The target is a bacterial 3'-5' exonuclease.

Target sequence: MLTQTTVESPLLNLTGTVHWRDRWWLLDVETSGLDRQEDDIIALRLACMENYNVIQEREILVRPRRPLRPWVEGLTGISNQTLEQALPLEEALRELDALDSPLLFLDRDFTLPFLRIACSRCGREFSKPCLLLDRLTAMLLGGSPRQKTERFLEKLPPPDRLRGMPPRNSDLRKLYELSLAVFYALENVHHIQDTAQLNDWNFYGIILSNLRGGRKC

Starting binder sequence: MEKLKFESLEEMLKVMLKFREEFLKERGVDPDDEDFIEIMKELARFFREMFDEDMLFDESLYSLDLSGFSEKDQENIEQILYVVNFVYRH

The two are predicted to dock like this:
């Protein structure tokens, strides 16, 4: 029997059954640098997607421990002046915790580590239910979760039509477009309608692949 | 075209520094110019297209001993790596 240590689940802290059309909070995280210990989250960008429509969009600015370097300000478009009025980290994390539905984001060994360490700094564990779309997509298509979004989209059948309101933020829009393509493929190519069926499919598919050698993981 | 691989992360960083210098010189841009950020993004997309992704995103880069580089080179390396990651995420 294969164990979770050989296949990383795209579902984290999520114990209920969630249909792809149910409510998801798309998340994009901006930081002051790459060091998950020494650098800080400076923005949480959020879009509430329900029935494939973005019905609400938020940006929560987060006060870093140190001022941003000038080239970081230029790159992100977030100024130190703006961040003087940003929420303290603990308050920003309380707002994230208060969201009524699971998060959906690309981890890429970047987002989840930053969230975990940010929570730890505030004396808590990251416990928000979430779907790691990069892991889900890589599980569906094979390959690395670190592939760029355009490469994933090239391998997915285009949905016949996009339905609903996309987010205004361009990075959330890319996440939204990938989520629609992945959910479409899950529903219509793989006949997987929700997270419970995804868990069953993942476990069963691994066993069959090892026995027959003909199934993609 | 095959992705470029290097014998070490240090070698990759030396090559990145050289391309950074050449990109900025060729375009006549210094760090104070409005175009600097866009040129750095262009450089990052070039690295992403041409370099081996396992090396480019190796987390060991954060703990690599950079004492053999000048202080200026260390700052430029940090900048390159952050911009590469930024372009990758966005």

Nothing here has been tested at the bench: all structures and effects on binding are a model's predictions.

## Step 1: D30Q

What happens when D30Q removes a negative charge from a binder loop?

Prediction: The design scores level with the baseline, the best design so far, which here is the starting sequence. Neither Asp30 nor Gln30 holds a lasting contact with the target, so the charge probably matters little to the interface. Binder Tyr82 loses its packing against target Ser32, at no evident cost. The change is not kept.

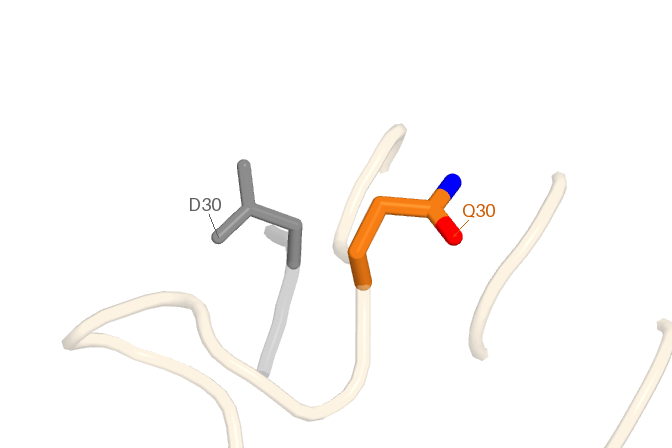
D30Q is shown with no target residue near enough to draw; close-ups use gray for the old side chain, orange for the new and blue for target residues. In every panel, a dashed line is a polar contact in that particular model; the text follows the consensus of the predictions, so the two can differ.

## Step 2: R48G

How does the binder fare when R48G removes a side chain from helix 2?

Prediction: Computed binding is about the same. Neither Arg48 nor Gly48 engages the target steadily. Elsewhere, binder Tyr88 trades target Arg108 and Arg146 for Lys148, binder Asn85 gains target Phe110, and binder Tyr82 loses target Ser32. These shifts may simply balance out, and the baseline stands.

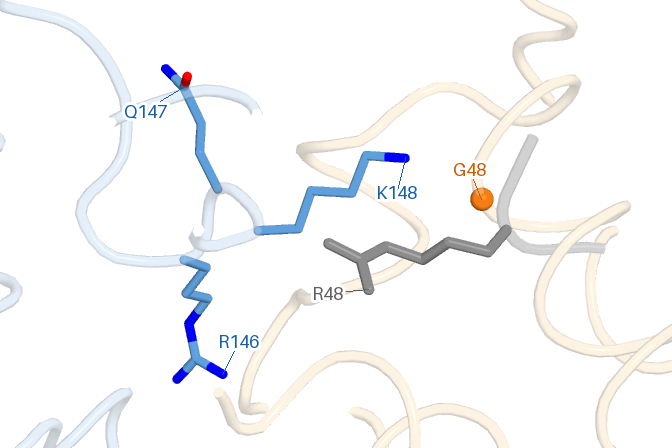
R48G is shown with target Arg146, Gln147 and Lys148.

## Step 3: Q79M

What follows when Q79M replaces an amide with a thioether in helix 5?

Prediction: The design is predicted to bind more tightly. Binder Gln79 lies against target Trp71, and so does Met79, but a flexible, nonpolar side chain plausibly suits the indole ring better. Binder Glu75 also gains a salt bridge to target Arg69 and a hydrogen bond to Trp71, while binder Tyr82 loses target Ser32. Q79M enters the baseline.

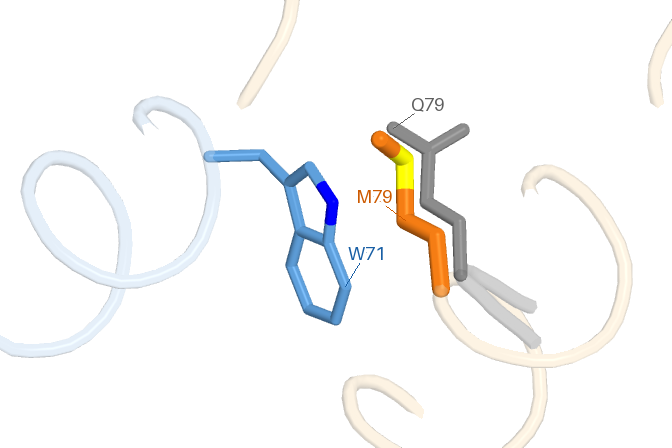
Q79M is shown with target Trp71.

## Step 4: E53V

What does E53V, a nonpolar replacement for an acid in helix 3, do?

Prediction: It scores below the baseline. Binder Glu53 only grazes target Arg146, and Val53 has no regular partner. Further away, the salt bridge from binder Glu59 to target Arg36 disappears, as do hydrogen bonds from binder Tyr82 to target Glu30 and from the binder's Arg89 backbone to target Arg108. Binder Tyr62 gains packing with Arg36, and binder Tyr88 bonds to the target's Gln147 backbone. The cost may therefore be indirect, perhaps because valine is a poor helix former. Glu53 stays.

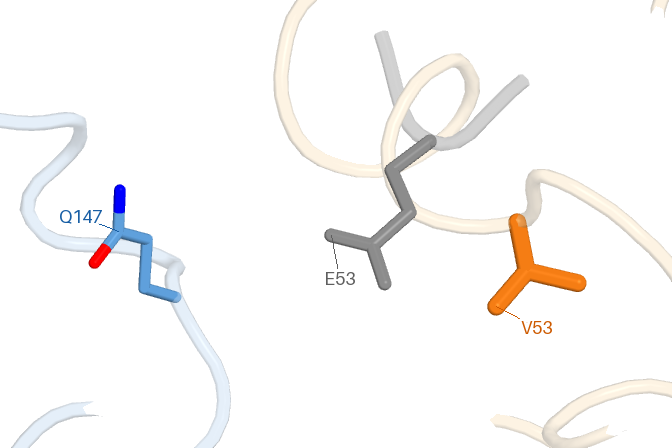
E53V is shown with target Gln147.

## Step 5: V83T

Does it matter when V83T exchanges a methyl for a hydroxyl in helix 5?

Prediction: Tighter binding is expected. Binder Val83 just brushes target Leu75, whereas Thr83 settles against it, and binder Glu78 picks up contact with target Trp71. Threonine has nearly valine's shape and no new hydrogen bond appears, so a closer fit seems the likeliest reason. V83T is carried forward.

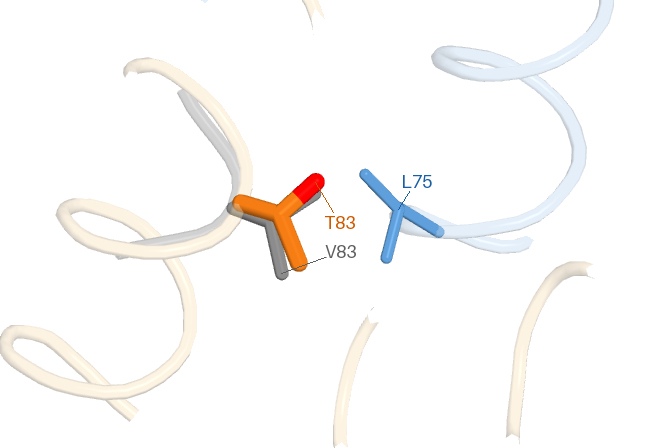
V83T is shown with target Leu75.

## Step 6: I37L, E78D and N85H

What comes of combining I37L in helix 2 with E78D and N85H in helix 5?

Prediction: Together they score above the baseline. Binder Leu37 retains isoleucine's contacts with target Gly74 and Leu75 but gives up Trp71. The shorter Asp78 keeps both the salt bridge to target Arg69 and the packing against Trp71. His85, like the asparagine before it, rests on target Leu34.

Binder Tyr82 gains contact with target Val72, while binder Glu75 loses its hydrogen bond to Trp71. The fit around these nonpolar target residues may improve, but no single change can be credited. All three join the baseline.

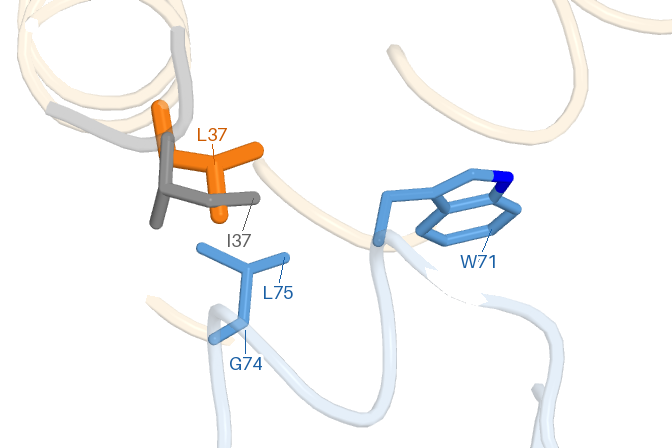
I37L is shown with target Trp71, Gly74 and Leu75.

## Step 7: R48K, F57Y and R89Y

How do R48K, F57Y and R89Y, in helices 2, 3 and 5, act together?

Prediction: This design is predicted to bind more weakly. Binder Arg48 skims target Arg146 in the baseline, and Lys48 skims target Glu150 instead. Binder Phe57 lies against Arg146, whereas Tyr57 hydrogen-bonds to it through the backbone. Tyr89 keeps arginine's contact with target Phe110 and adds Arg108, but cannot form the salt bridge to target Glu30. Binder Leu37 also reaches target Trp71.

The lost salt bridge is a possible cause, though the changes are not separated. None is kept.

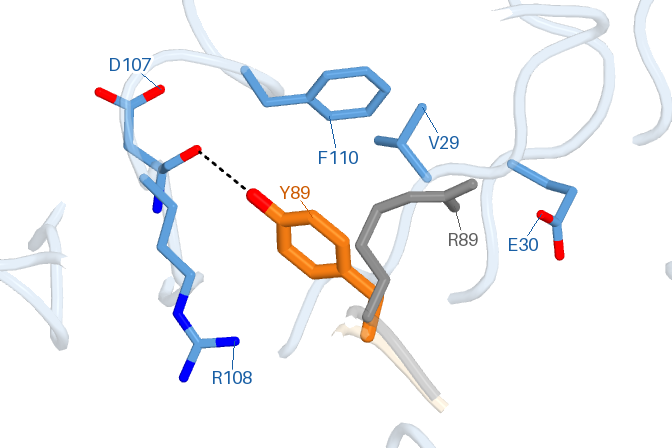
R89Y is shown with target Val29, Glu30, Asp107, Arg108 and Phe110.

## Step 8: Y62W, Y82R and Y88M

What is the effect of Y62W in helix 4 with Y82R and Y88M in helix 5?

Prediction: The design scores far below the baseline, and the model cannot place it reliably on the target, so its new contacts are unknown. In the baseline, binder Tyr62 meets target Leu34, and binder Tyr88 lies along target Arg108 and Arg146. Binder Tyr82 hydrogen-bonds to the target's Thr31 backbone and nestles among Gly33, Leu34, Trp71, Val72 and Leu75.

A charged arginine would plausibly fit that largely nonpolar pocket badly, although the other changes may share the blame. All three tyrosines stay.

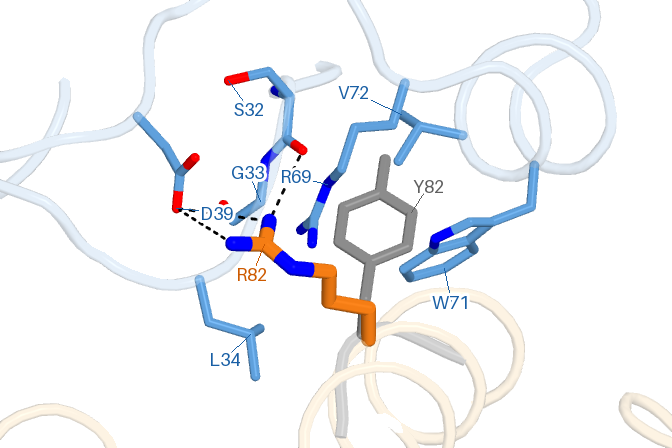
Y82R is shown with target Ser32, Gly33, Leu34, Asp39, Arg69, Trp71 and Val72.

## Step 9: E53Q, D78I and R89M

What happens when E53Q, D78I and R89M make three charged binder positions neutral?

Prediction: Modelled binding hardly moves. Gln53 loses glutamate's faint contact with target Arg146. Ile78 gives up the salt bridge to target Arg69 but lies against both Arg69 and Trp71. Met89 exchanges target Glu30 and Phe110 for packing with Arg108.

Binder Glu75 now forms a salt bridge to Arg69 and a hydrogen bond to Trp71, which may compensate, and binder Leu37 shifts from target Leu75 to Trp71. The Glu30 salt bridge appears dispensable here, so its loss may not explain step 7. The baseline is unchanged.

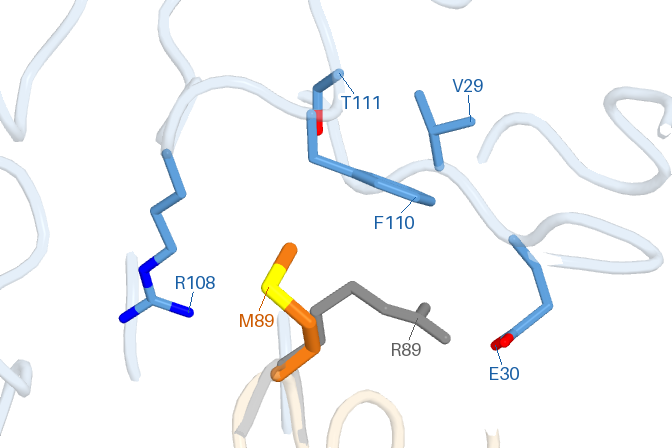
R89M is shown with target Val29, Glu30, Arg108, Phe110 and Thr111.

## Step 10: F86Y

What does F86Y do by adding a hydroxyl to a ring in helix 5?

Prediction: The two designs score about equally. Binder Tyr86 keeps phenylalanine's packing against target Leu75 and Thr76 and adds a hydrogen bond to the Leu75 backbone. Binder Leu37 also touches target Trp71. The new bond may only repay the cost of taking the hydroxyl out of water. Phe86 remains.

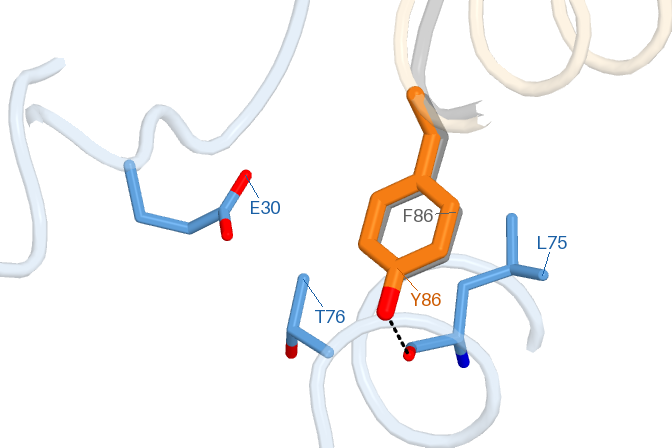
F86Y is shown with target Glu30, Leu75 and Thr76.

## Step 11: D73Q

How does D73Q, an amide in place of an acid in helix 5, compare?

Prediction: No real difference in binding is expected. Although this helix supplies much of the interface, neither Asp73 nor Gln73 has a stable target partner. Binder Leu37 again picks up target Trp71 without evident benefit. The change is set aside.

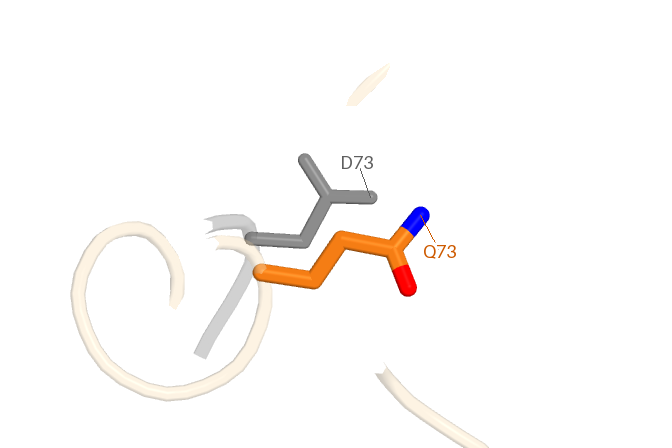
D73Q is shown with no target residue close enough to draw.

## Step 12: T83M, Y88S and H90R

What results from T83M, Y88S and H90R near the binder's C-terminus?

Prediction: The combination falls below the baseline in predicted binding. Met83 still touches target Leu75, as threonine does. Ser88 replaces tyrosine's packing against target Arg108 and Arg146 with a backbone hydrogen bond to Arg108. Binder His90 hydrogen-bonds to target Glu30 and Asp171 and, through the backbone, to Lys174. Arg90 instead forms salt bridges with target Asp28, Glu30 and Asp171, but loses the Lys174 bond and approaches the like charge of target Arg45.

Packing also fades between binder Leu37 and target Leu75, binder Asp78 and target Trp71, and binder Tyr82 and target Val72. Lost packing and repulsion may outweigh the salt bridges, though no change is isolated. None is carried forward.

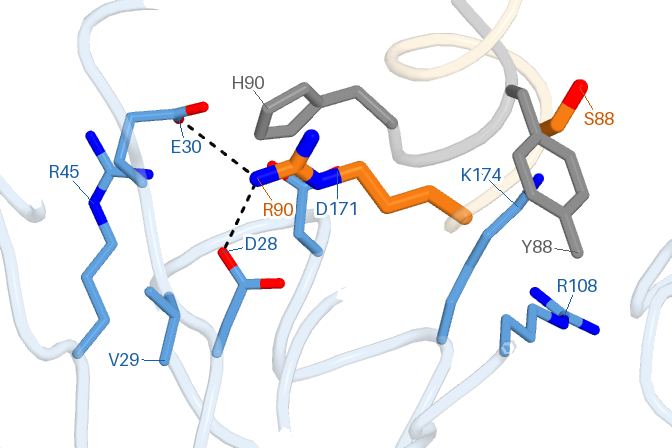
H90R and Y88S are shown with target Asp28, Val29, Glu30, Arg45, Arg108, Asp171 and Lys174.

## Step 13: D54E

Does lengthening an acid in helix 3 with D54E have an effect?

Prediction: The design scores on a par with the baseline. Binder Asp54 has only a glancing contact with target Arg146, and Glu54 has no persistent one. The charge is preserved, and so marginal a contact probably contributes little. Asp54 stays.

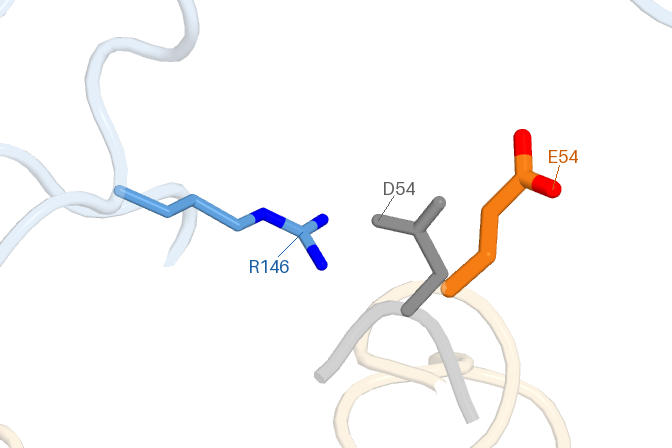
D54E is shown with target Arg146.

## Step 14: L37R

What happens when L37R puts a positive charge into helix 2?

Prediction: The binder is predicted to bind more weakly. Arg37 keeps leucine's contacts with target Gly74 and Leu75 and adds a hydrogen bond to the Gly74 backbone, so the contacts alone do not explain the drop. Holding a charge against a nonpolar patch may cost more than the bond returns. Leu37 is retained.

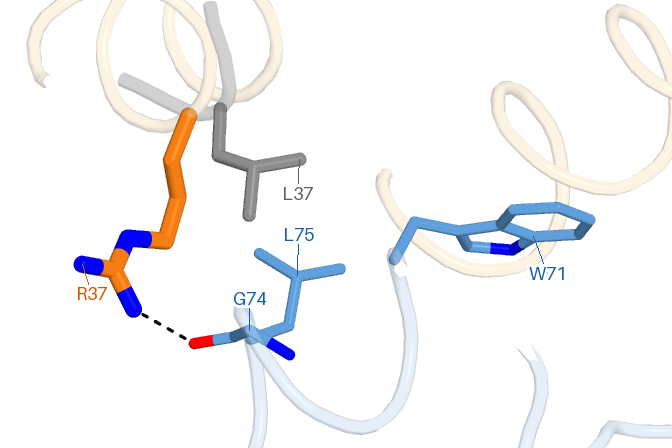
L37R is shown with target Trp71, Gly74 and Leu75.

## Step 15: G68P

What does G68P do by placing a rigid residue in a binder loop?

Prediction: Computed binding is essentially unchanged. Neither Gly68 nor Pro68 stays in touch with the target. Binder Arg48 gains a hydrogen bond to the target's Arg146 backbone, with no evident advantage. The change is not kept.

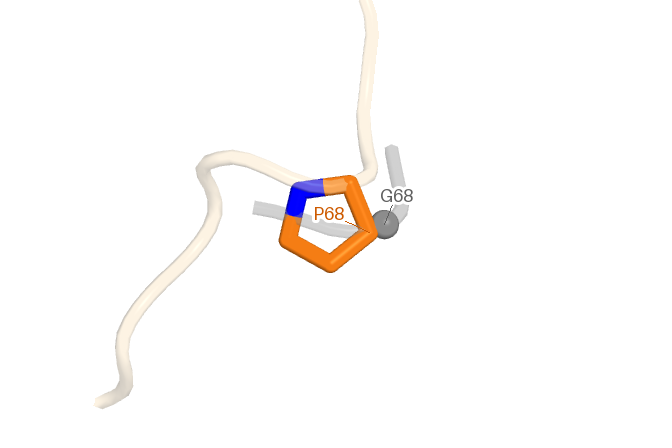
G68P is shown with no target residue near enough to draw.

## The resulting design

The best design is the baseline from step 6, carrying I37L, E78D, Q79M, V83T and N85H. It is predicted to bind far more tightly than the starting design, with a confidently modelled interface.

Final binder sequence: MEKLKFESLEEMLKVMLKFREEFLKERGVDPDDEDFLEIMKELARFFREMFDEDMLFDESLYSLDLSGFSEKDQENIDMILYTVHFVYRH

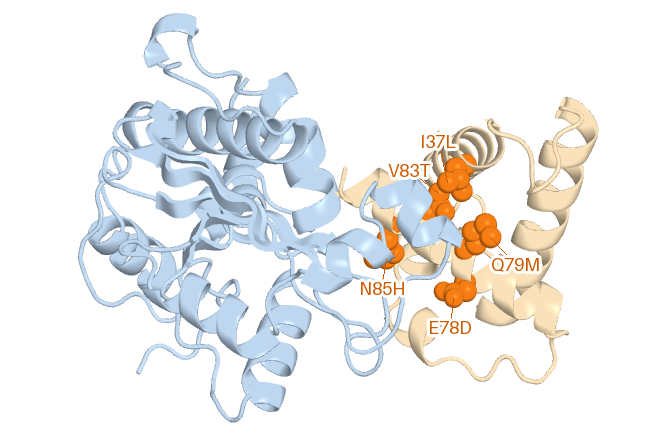
The final complex is shown with the target in pale blue, the binder in pale orange and side chains that differ from the start as orange spheres.

## What this target wants

The predictions favor close, mostly nonpolar packing over target Leu34, Trp71, Val72 and Leu75, largely from binder helix 5. Tyr82 sits at the center, pairing an aromatic ring with a hydrogen bond to the target's Thr31 backbone. The gains traceable to single changes come from flexible, nonpolar Met79 against Trp71 and compact Thr83 against Leu75. Binder Leu37, Lys41 and Phe86 also cover Leu75, with either phenylalanine or tyrosine serving at 86, while the rings of binder Tyr62 and His85 meet Leu34.

Around this core, binder Glu59, Asp78 and Arg89 pair with target Arg36, Arg69 and Glu30, although the latter two pairings can be lost together at no net predicted cost. Binder Phe57 and Tyr88 lay rings against target Arg146, and binder His90 hydrogen-bonds to target Glu30 and Asp171.

The predictions argue against arginine at binder position 37 and valine at 53. Less certainly, since these changes come in groups, they discourage replacing Tyr62, Tyr82 or Tyr88, or putting arginine at 90. The changes tried at 30, 54, 68 and 73 offer nothing, and an added hydrogen bond or salt bridge is no guarantee of tighter predicted binding.